User: The target is the bacterial regulatory protein RecX.

Target sequence: MENDLIPLLNIAFFYLKFRPRTIKETREHLYKKVKTTHWSHEAVDKIIDHLIELKFLDDKVFIDFLVRSRTATKVKGVFAIKQELNRFGIDKELVDKYFANTEINEEKLAKKALTRRWEIIKTLPKQKRFEKALSLLQRRGFNFEISRKTIKKFEEKNDII

Starting binder: MKFKNFKDVDLNNVEEIKKLLKKKAEEGGSDYGLMQRMLKQDDKTIIKSAKVLSKVFEEEFKKQ

Modelled complex:
């Protein structure tokens, strides 16, 4: 590592310490950081290659991080998660491989997403409840079949006397 | 990034490096996530990463 690049490497480590980052995200961040400096985009690319070699950048690690976040707290369906990963610049083949080897229960996730809003939604007239719940689940990336099944289960509980 | 304790560790001894990383991760500072990700790597990568971090720390310390 050239000694001239050490301050740039420190900037990269500061960016990486808060959460996993994608290669694209990090490269774009560092390109922005060097705009008013003596460092070129070539210097950034050298830093990126070094971070990959050292495993500080690993898009597989980022996929796992994002999927865990989007199934635990910011609940989304698989379609929306895949779209988000694409926007972070992760290769589609790598994303597809991850999901081929990972079991995700979308019905459980849709239930989790709807549970957070159901107390408000259930106060609506029956037709409006379905429309509101469906809109919510589809915005979160759940397909119609999963959304419909989930809403039906909530409606059955609401109709039990 | 503050890695002040790296200068007292044998950077060719992965077990010493791992003990330092575990201690820093347990301290719960802003570096916690980075320390945990380093600990998941193979021993050769941990050694290389620790040497790079030690060098970055030394250069930043000289500027103070």
């Amino acid at each position: 590592m050239e000694n001239d690049l050490i301050p740039l490497l420190n900037i990269a480590f500061f960016y990486l310490k808060f959460r996993p980052r994608t290669i694209k995200e990090t490269r774009e961040h560092l390109y922005k950081k060097v705009k008013t400096t003596h460092w070129s985009h070539e210097a950034v690319d050298k830093i990126i290659d070094h971070l990959i070699e050292l495993k500080f950048l690993d898009d597989k690690v980022f996929i796992d991080f994002l999927v865990r976040s989007r199934t635990a707290t910011k609940v989304k369906g698989v379609f929306a998660i895949k779209q988000e990963l694409n926007r972070f610049g992760i290769d589609k083949e790598l994303v597809d491989k991850y999901f081929a080897n990972t079991e995700i229960n979308e019905e459980k996730l849709a239930k989790k997403a709807l549970t957070r809003r159901w107390e408000i939604i259930k106060t609506l007239p029956k037709q409006k409840r379905f429309e509101k719940a469906l809109s919510l689940l589809q915005r979160r990336g759940f397909n119609f079949e999963i959304s419909r099944k989930t809403i039906k289960k909530f409606e059955e509980k609401n109709d039990i006397i | 990034m503050k890695f002040k304790n790296f200068k007292d560790v044998d950077l060719n001894n992965v077990e010493e490096i791992k003990k330092l990383l575990k201690k820093k991760a347990e301290e719960g500072g802003s570096d916690y996530g980075l320390m945990q990700r380093m600990l998941k790597q193979d021993d050769k990568t941990i050694i290389k990463s620790a040497k790079v971090l030690s060098k970055v720390f030394e250069e930043e310390f000289k500027k103070q």

Reply: Every structure and binding outcome discussed here comes from computational prediction rather than measurement.

User: Binder Arg37, in helix 2, hydrogen-bonds to the backbone of target Leu16 and rests against Pro20. What does R37L do?

Reply: It ranks level with the starting design, which remains the running best. Leu37 meets target Phe56 and Val61, and binder Leu34 reaches target Leu16. The added nonpolar contact may just offset the lost hydrogen bond.

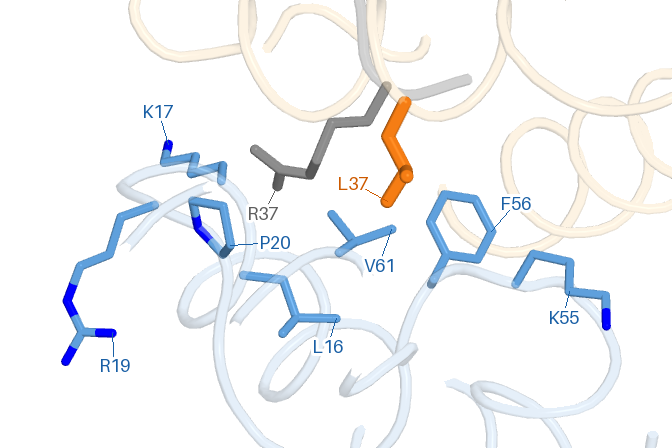
R37L is shown near target Leu16, Pro20, Phe56 and Val61, with the old side chain gray, the new one orange and target residues blue. Here and below, any dashes link polar atoms that lie close in one sampled model; the description keeps to bonds found in a majority of the models.

User: In helix 3, binder Leu53 lies against target Phe13. What about L53F?

Reply: The variant scores about the same and is set aside. The ring touches target Phe56 as well as Phe13, while binder Arg37 gains a hydrogen bond to the Phe56 backbone and leaves Pro20. These shifts bring no net predicted gain.

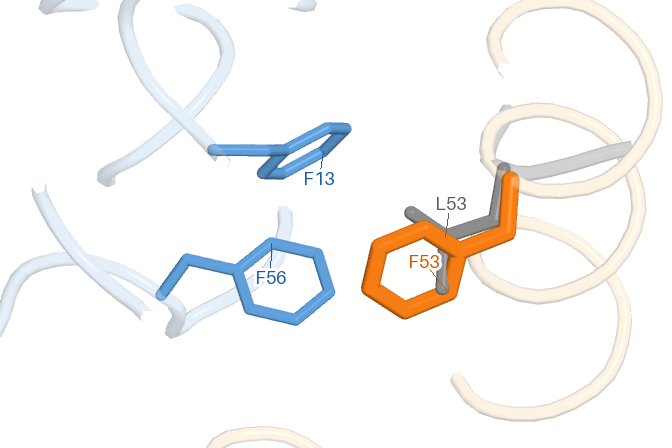
L53F is shown with target Phe13 and Phe56.

User: Binder Tyr32 and Gly33, in helix 2, make no steady target contact. Binder Lys55, in helix 3, hydrogen-bonds to target Asn3 and the Met1 backbone and touches Ile6. How does Y32A/G33L/K55R fare?

Reply: It is predicted to boost binding and becomes the running best. Ala32 stays off the target, and Leu33 grazes target Lys17 and Phe18. Arg55 keeps the lysine's contacts and also leans on target Met1, while binder Arg37 leaves Pro20. Extra buried surface may help, but the gain cannot be assigned to one edit.

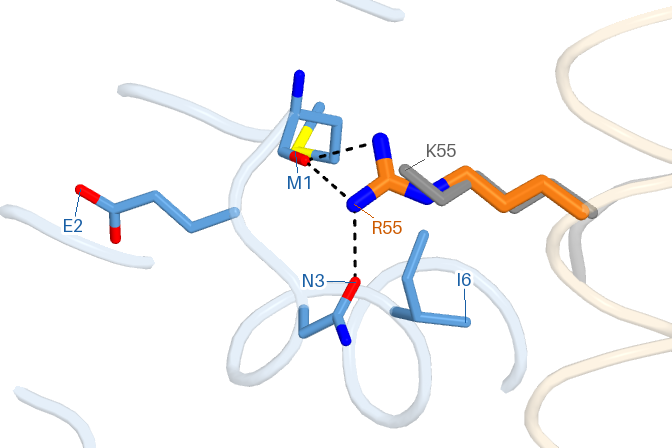
K55R is shown with target Met1, Glu2, Asn3 and Ile6.

User: Binder Leu53 still touches target Phe13. What does L53F do on this background?

Reply: Predicted binding is essentially unchanged, so leucine stays. The ring again spans target Phe13 and Phe56, but an additional contact need not mean a better complex.

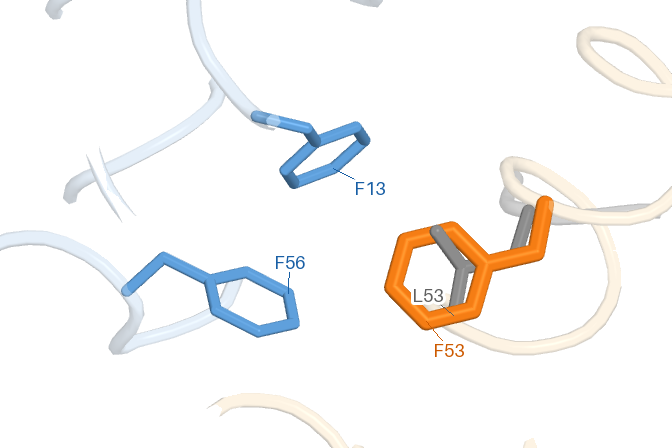
L53F appears beside target Phe13 and Phe56.

User: Binder Ser49, in helix 3, sits against target Phe56. What happens with S49V?

Reply: It scores far below the running best, and no reliable bound arrangement emerges. Branched valine may crowd a spot that fits serine, and it is also a modest helix former.

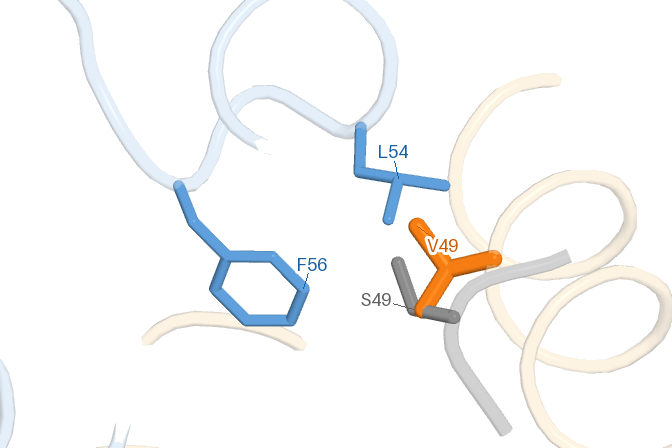
S49V is shown with target Leu54 and Phe56.

User: And S49V/L53F/S54Y? Binder Ser49 touches target Phe56, binder Leu53 touches target Phe13, and binder Ser54 has no lasting contact.

Reply: This variant ranks far worse. Val49 contacts target Leu54 and Phe56, Phe53 meets only Phe13, and Tyr54 stays off the target. Binder Val52 loses target Leu54, and binder Val56 loses target Leu9. Val49 is the likeliest cause, given its effect alone.

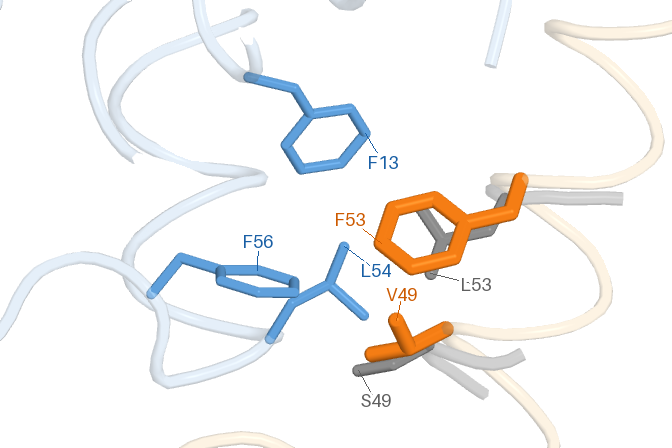
S49V and L53F are shown with target Phe13, Leu54 and Phe56.

User: In the running best, binder Arg37 lies on target Phe56 and hydrogen-bonds to its backbone. What does R37V give?

Reply: The variant is expected to be a stronger binder and takes over as the running best. Val37 keeps contact with Phe56 without the hydrogen bond, and binder Ser30 loses its bond to target Lys17. A compact nonpolar group may suit the ring better than a long, charged one. Leucine brought no gain on the earlier background, so being nonpolar is probably not enough.

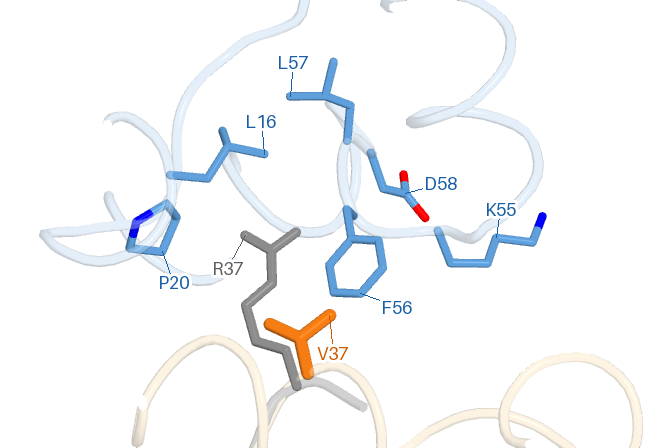
R37V is shown with target Leu16, Pro20, Lys55, Phe56, Leu57 and Asp58.

User: Binder Glu59, late in helix 3, touches target Ile6. How about E59A?

Reply: The ranking hardly moves, and Glu59 is retained. Alanine still reaches Ile6, while binder Val52 picks up target Leu9 and binder Glu60 picks up target Asn10. The negative charge at 59 seems dispensable.

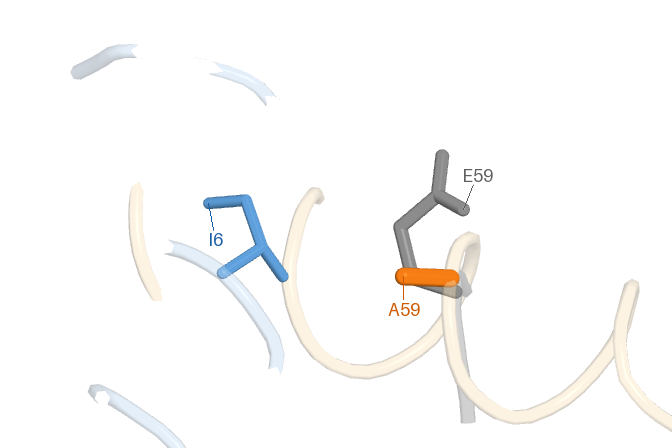
E59A is shown with target Ile6.

User: Binder Leu33 now rests on target Lys17 and Arg19, and binder Gln41, in the loop after helix 2, on target Lys55. Binder Arg55 contacts target Met1, Asn3 and Ile6. What of L33K/Q41L/R55K?

Reply: It is predicted to destabilize the complex severely, leaving no dependable pose. Lys33 would bring positive charge near two basic target residues, and Leu41 removes a polar loop side chain. Either could matter, but this variant cannot separate the edits.

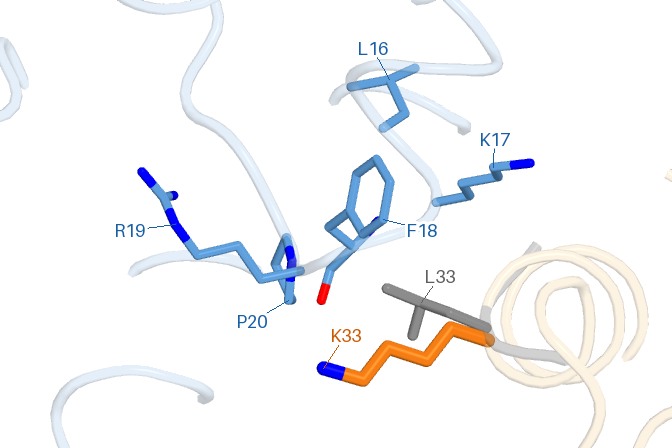
L33K, overlaid on the earlier design's pose, is shown with target Leu16, Lys17, Phe18, Arg19 and Pro20.

User: With Val37 in place, binder Leu53 still lies on target Phe13. What does L53F do here?

Reply: This time it scores above the running best and is carried forward. Phe53 touches target Phe13 and Phe56. Binder Met1 gains contact with target Phe13 and Phe14, plus a hydrogen bond from its backbone to Asn10. Meanwhile, binder Ser30, Val52 and Val56 lose target Lys17, Leu54 and Phe13, respectively.

Only Val37 distinguishes this from the previous single L53F variant, so the benefit appears to depend on context. Residues 37 and 53 both touch target Phe56, and valine may let the rings settle together better.

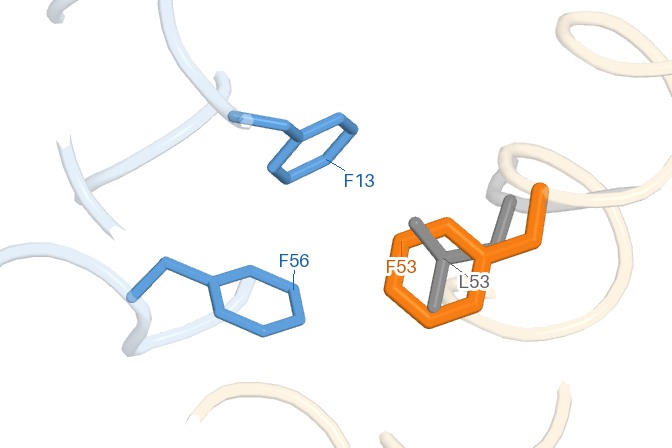
L53F is drawn alongside target Phe13 and Phe56.

User: Binder Val52, in helix 3, nestles against target Leu9 and Phe13. What is the result of V52E?

Reply: The variant is expected to be a much weaker binder, and its placement on the target is uncertain. Burying a carboxylate among nonpolar side chains probably costs hydration with little in return.

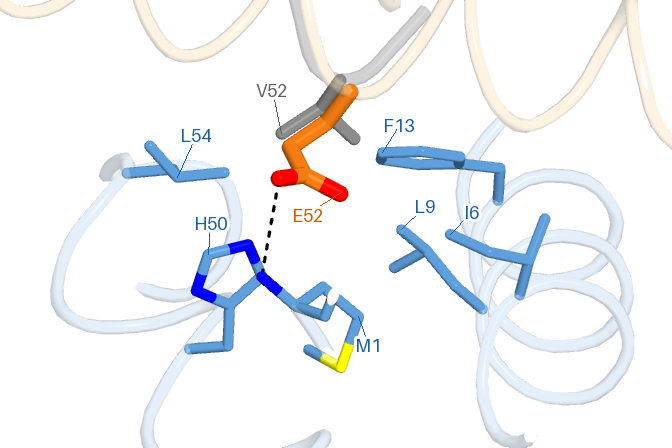
V52E is shown with target Met1, Ile6, Leu9, Phe13, His50 and Leu54.

User: Binder Leu33 lies along target Lys17 and Arg19. How does L33E compare?

Reply: It ranks far worse. Glu33 only brushes target Lys17 and Pro20 and forms no salt bridge, although binder Ser30 regains contact with Lys17. Leucine probably uses the hydrocarbon stems of those basic residues, so an opposite charge is no substitute.

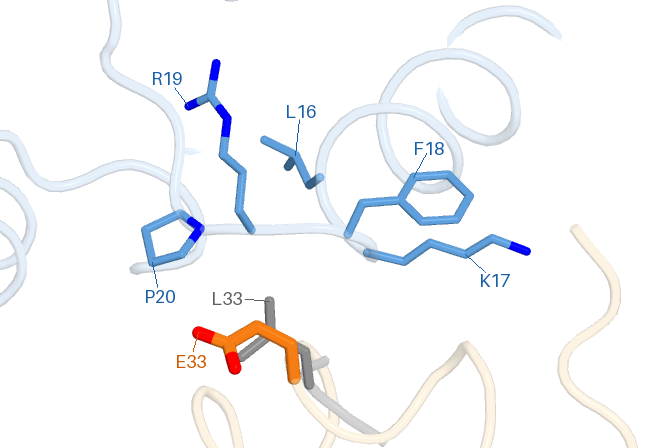
L33E is shown with target Leu16, Lys17, Phe18, Arg19 and Pro20.

User: Binder Ser49 touches target Phe56, binder Phe53 touches target Phe13 and Phe56, and binder Glu59 touches target Ile6. What about S49D/F53R/E59K?

Reply: These edits are predicted to diminish binding sharply, and no trustworthy pose remains. Asp49 and Arg53 would put charges against the target's aromatic patch, a plausible cause, though no edit is isolated.

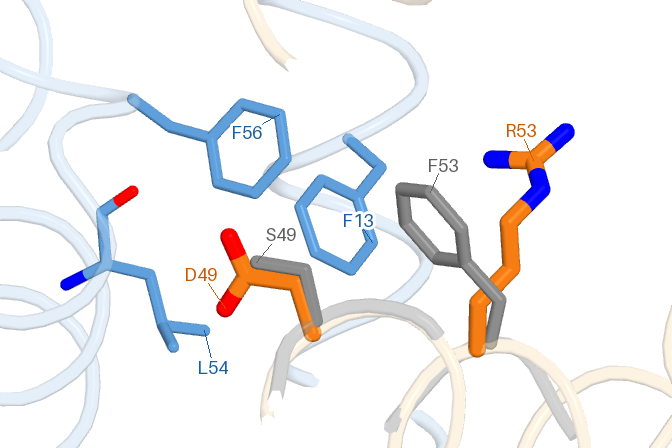
F53R and S49D, overlaid on the earlier design's pose, are shown with target Phe13, Leu54 and Phe56.

User: What does L33F do, given binder Leu33's contacts with target Lys17 and Arg19?

Reply: It scores below the running best, though less drastically than L33E. Phe33 keeps both contacts and adds target Pro20, and binder Ser30 touches target Lys17. The contacts don't explain the decline, but a rigid ring may fit less comfortably than leucine.

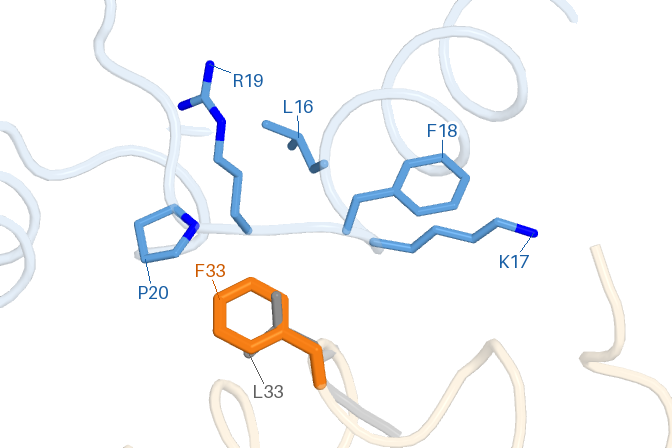
L33F appears with target Leu16, Lys17, Phe18, Arg19 and Pro20.

User: Binder Gln41 rests on target Lys55. What happens with Q41L alone?

Reply: The ranking falls far below that of the running best, with no well-defined binding pose. Glutamine's amide may suit this loop's polar surroundings or support its shape. The edit could also account for the drop with L33K/Q41L/R55K, though that background differs.

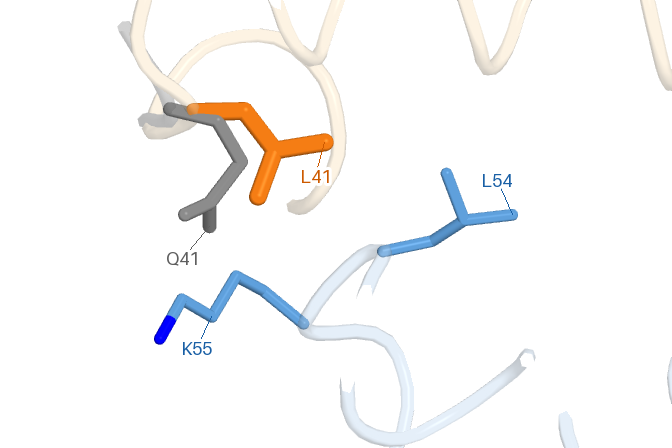
Q41L, overlaid on the earlier design's pose, is shown with target Leu54 and Lys55.

User: Binder Phe3, in the opening loop, touches target Phe13, and binder Leu33 touches target Lys17 and Arg19. Binder Leu34, in helix 2, contacts target Phe13, Leu16, Lys17 and Phe56. How does F3L/L33Q/L34R do?

Reply: It is predicted to destabilize the complex greatly, and the binder finds no convincing position. Arg34 would push a charge into a largely nonpolar site beside target Lys17. That makes it a suspect, but the other edits may contribute.

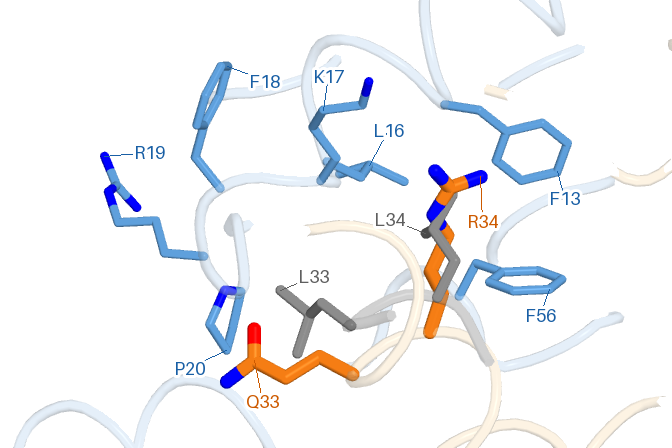
L34R and L33Q are shown with target Phe13, Leu16, Lys17, Phe18, Arg19, Pro20 and Phe56.

User: Binder Phe53 spans target Phe13 and Phe56. What about F53H?

Reply: It ranks far worse. His53 keeps Phe13 but loses Phe56, and binder Met1 lets go of target Asn10, Phe13 and Phe14. Binder Val52 gains target Leu54, and binder Val56 gains target Leu9 and Phe13, without making up the loss. Leucine also missed Phe56 yet was tolerated, so histidine's polarity is the likelier problem.

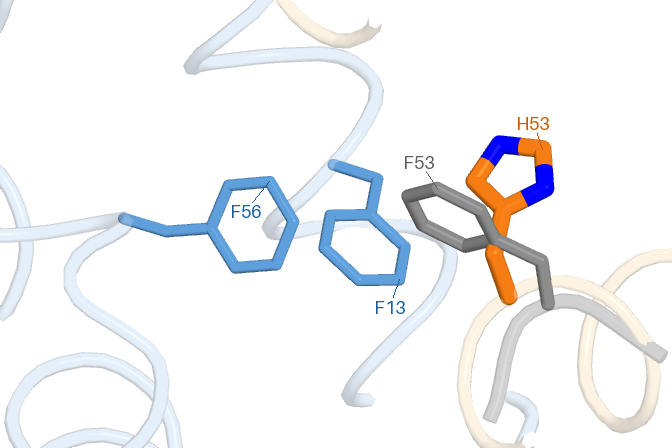
F53H is shown with target Phe13 and Phe56.

User: Which design is best overall, and what does this target want?

Reply: The best carries Y32A/G33L/R37V/L53F/K55R. It ranks far better than the start, and its interface is predicted with confidence.

Final binder: MKFKNFKDVDLNNVEEIKKLLKKKAEEGGSDALLMQVMLKQDDKTIIKSAKVFSRVFEEEFKKQ

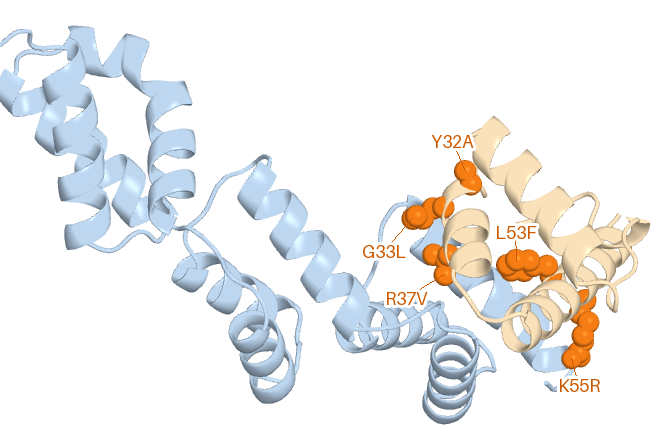
The whole final complex has the target in pale blue, the binder in pale orange and side chains that differ from the start as orange spheres.

The predictions favor nonpolar cover for target Phe13 and Phe56. Binder Leu34 and Phe53 touch both rings, Met1, Phe3 and Val52 meet Phe13, and Val37 and Met38 meet Phe56. Compact valine is favored at binder position 37, and phenylalanine at 53 gains only alongside it. Small serine suits binder position 49, and leucine suits 33, along target Lys17 and Arg19.

At the edges, the favored design keeps binder Gln41 against target Lys55 and a salt bridge from binder Lys48 to target Glu53. Binder Arg55 hydrogen-bonds to target Met1 and Asn3, and binder Glu60 to target Asn10, though the individual value of these bonds is untested. Binder position 59 tolerates alanine.

In the binder, the predictions argue against glutamate at 33 or 52, phenylalanine at 33, leucine at 41, valine at 49 and histidine at 53. Charges at 34, 49 and 53 also look unfavorable, although that evidence comes only from combined edits.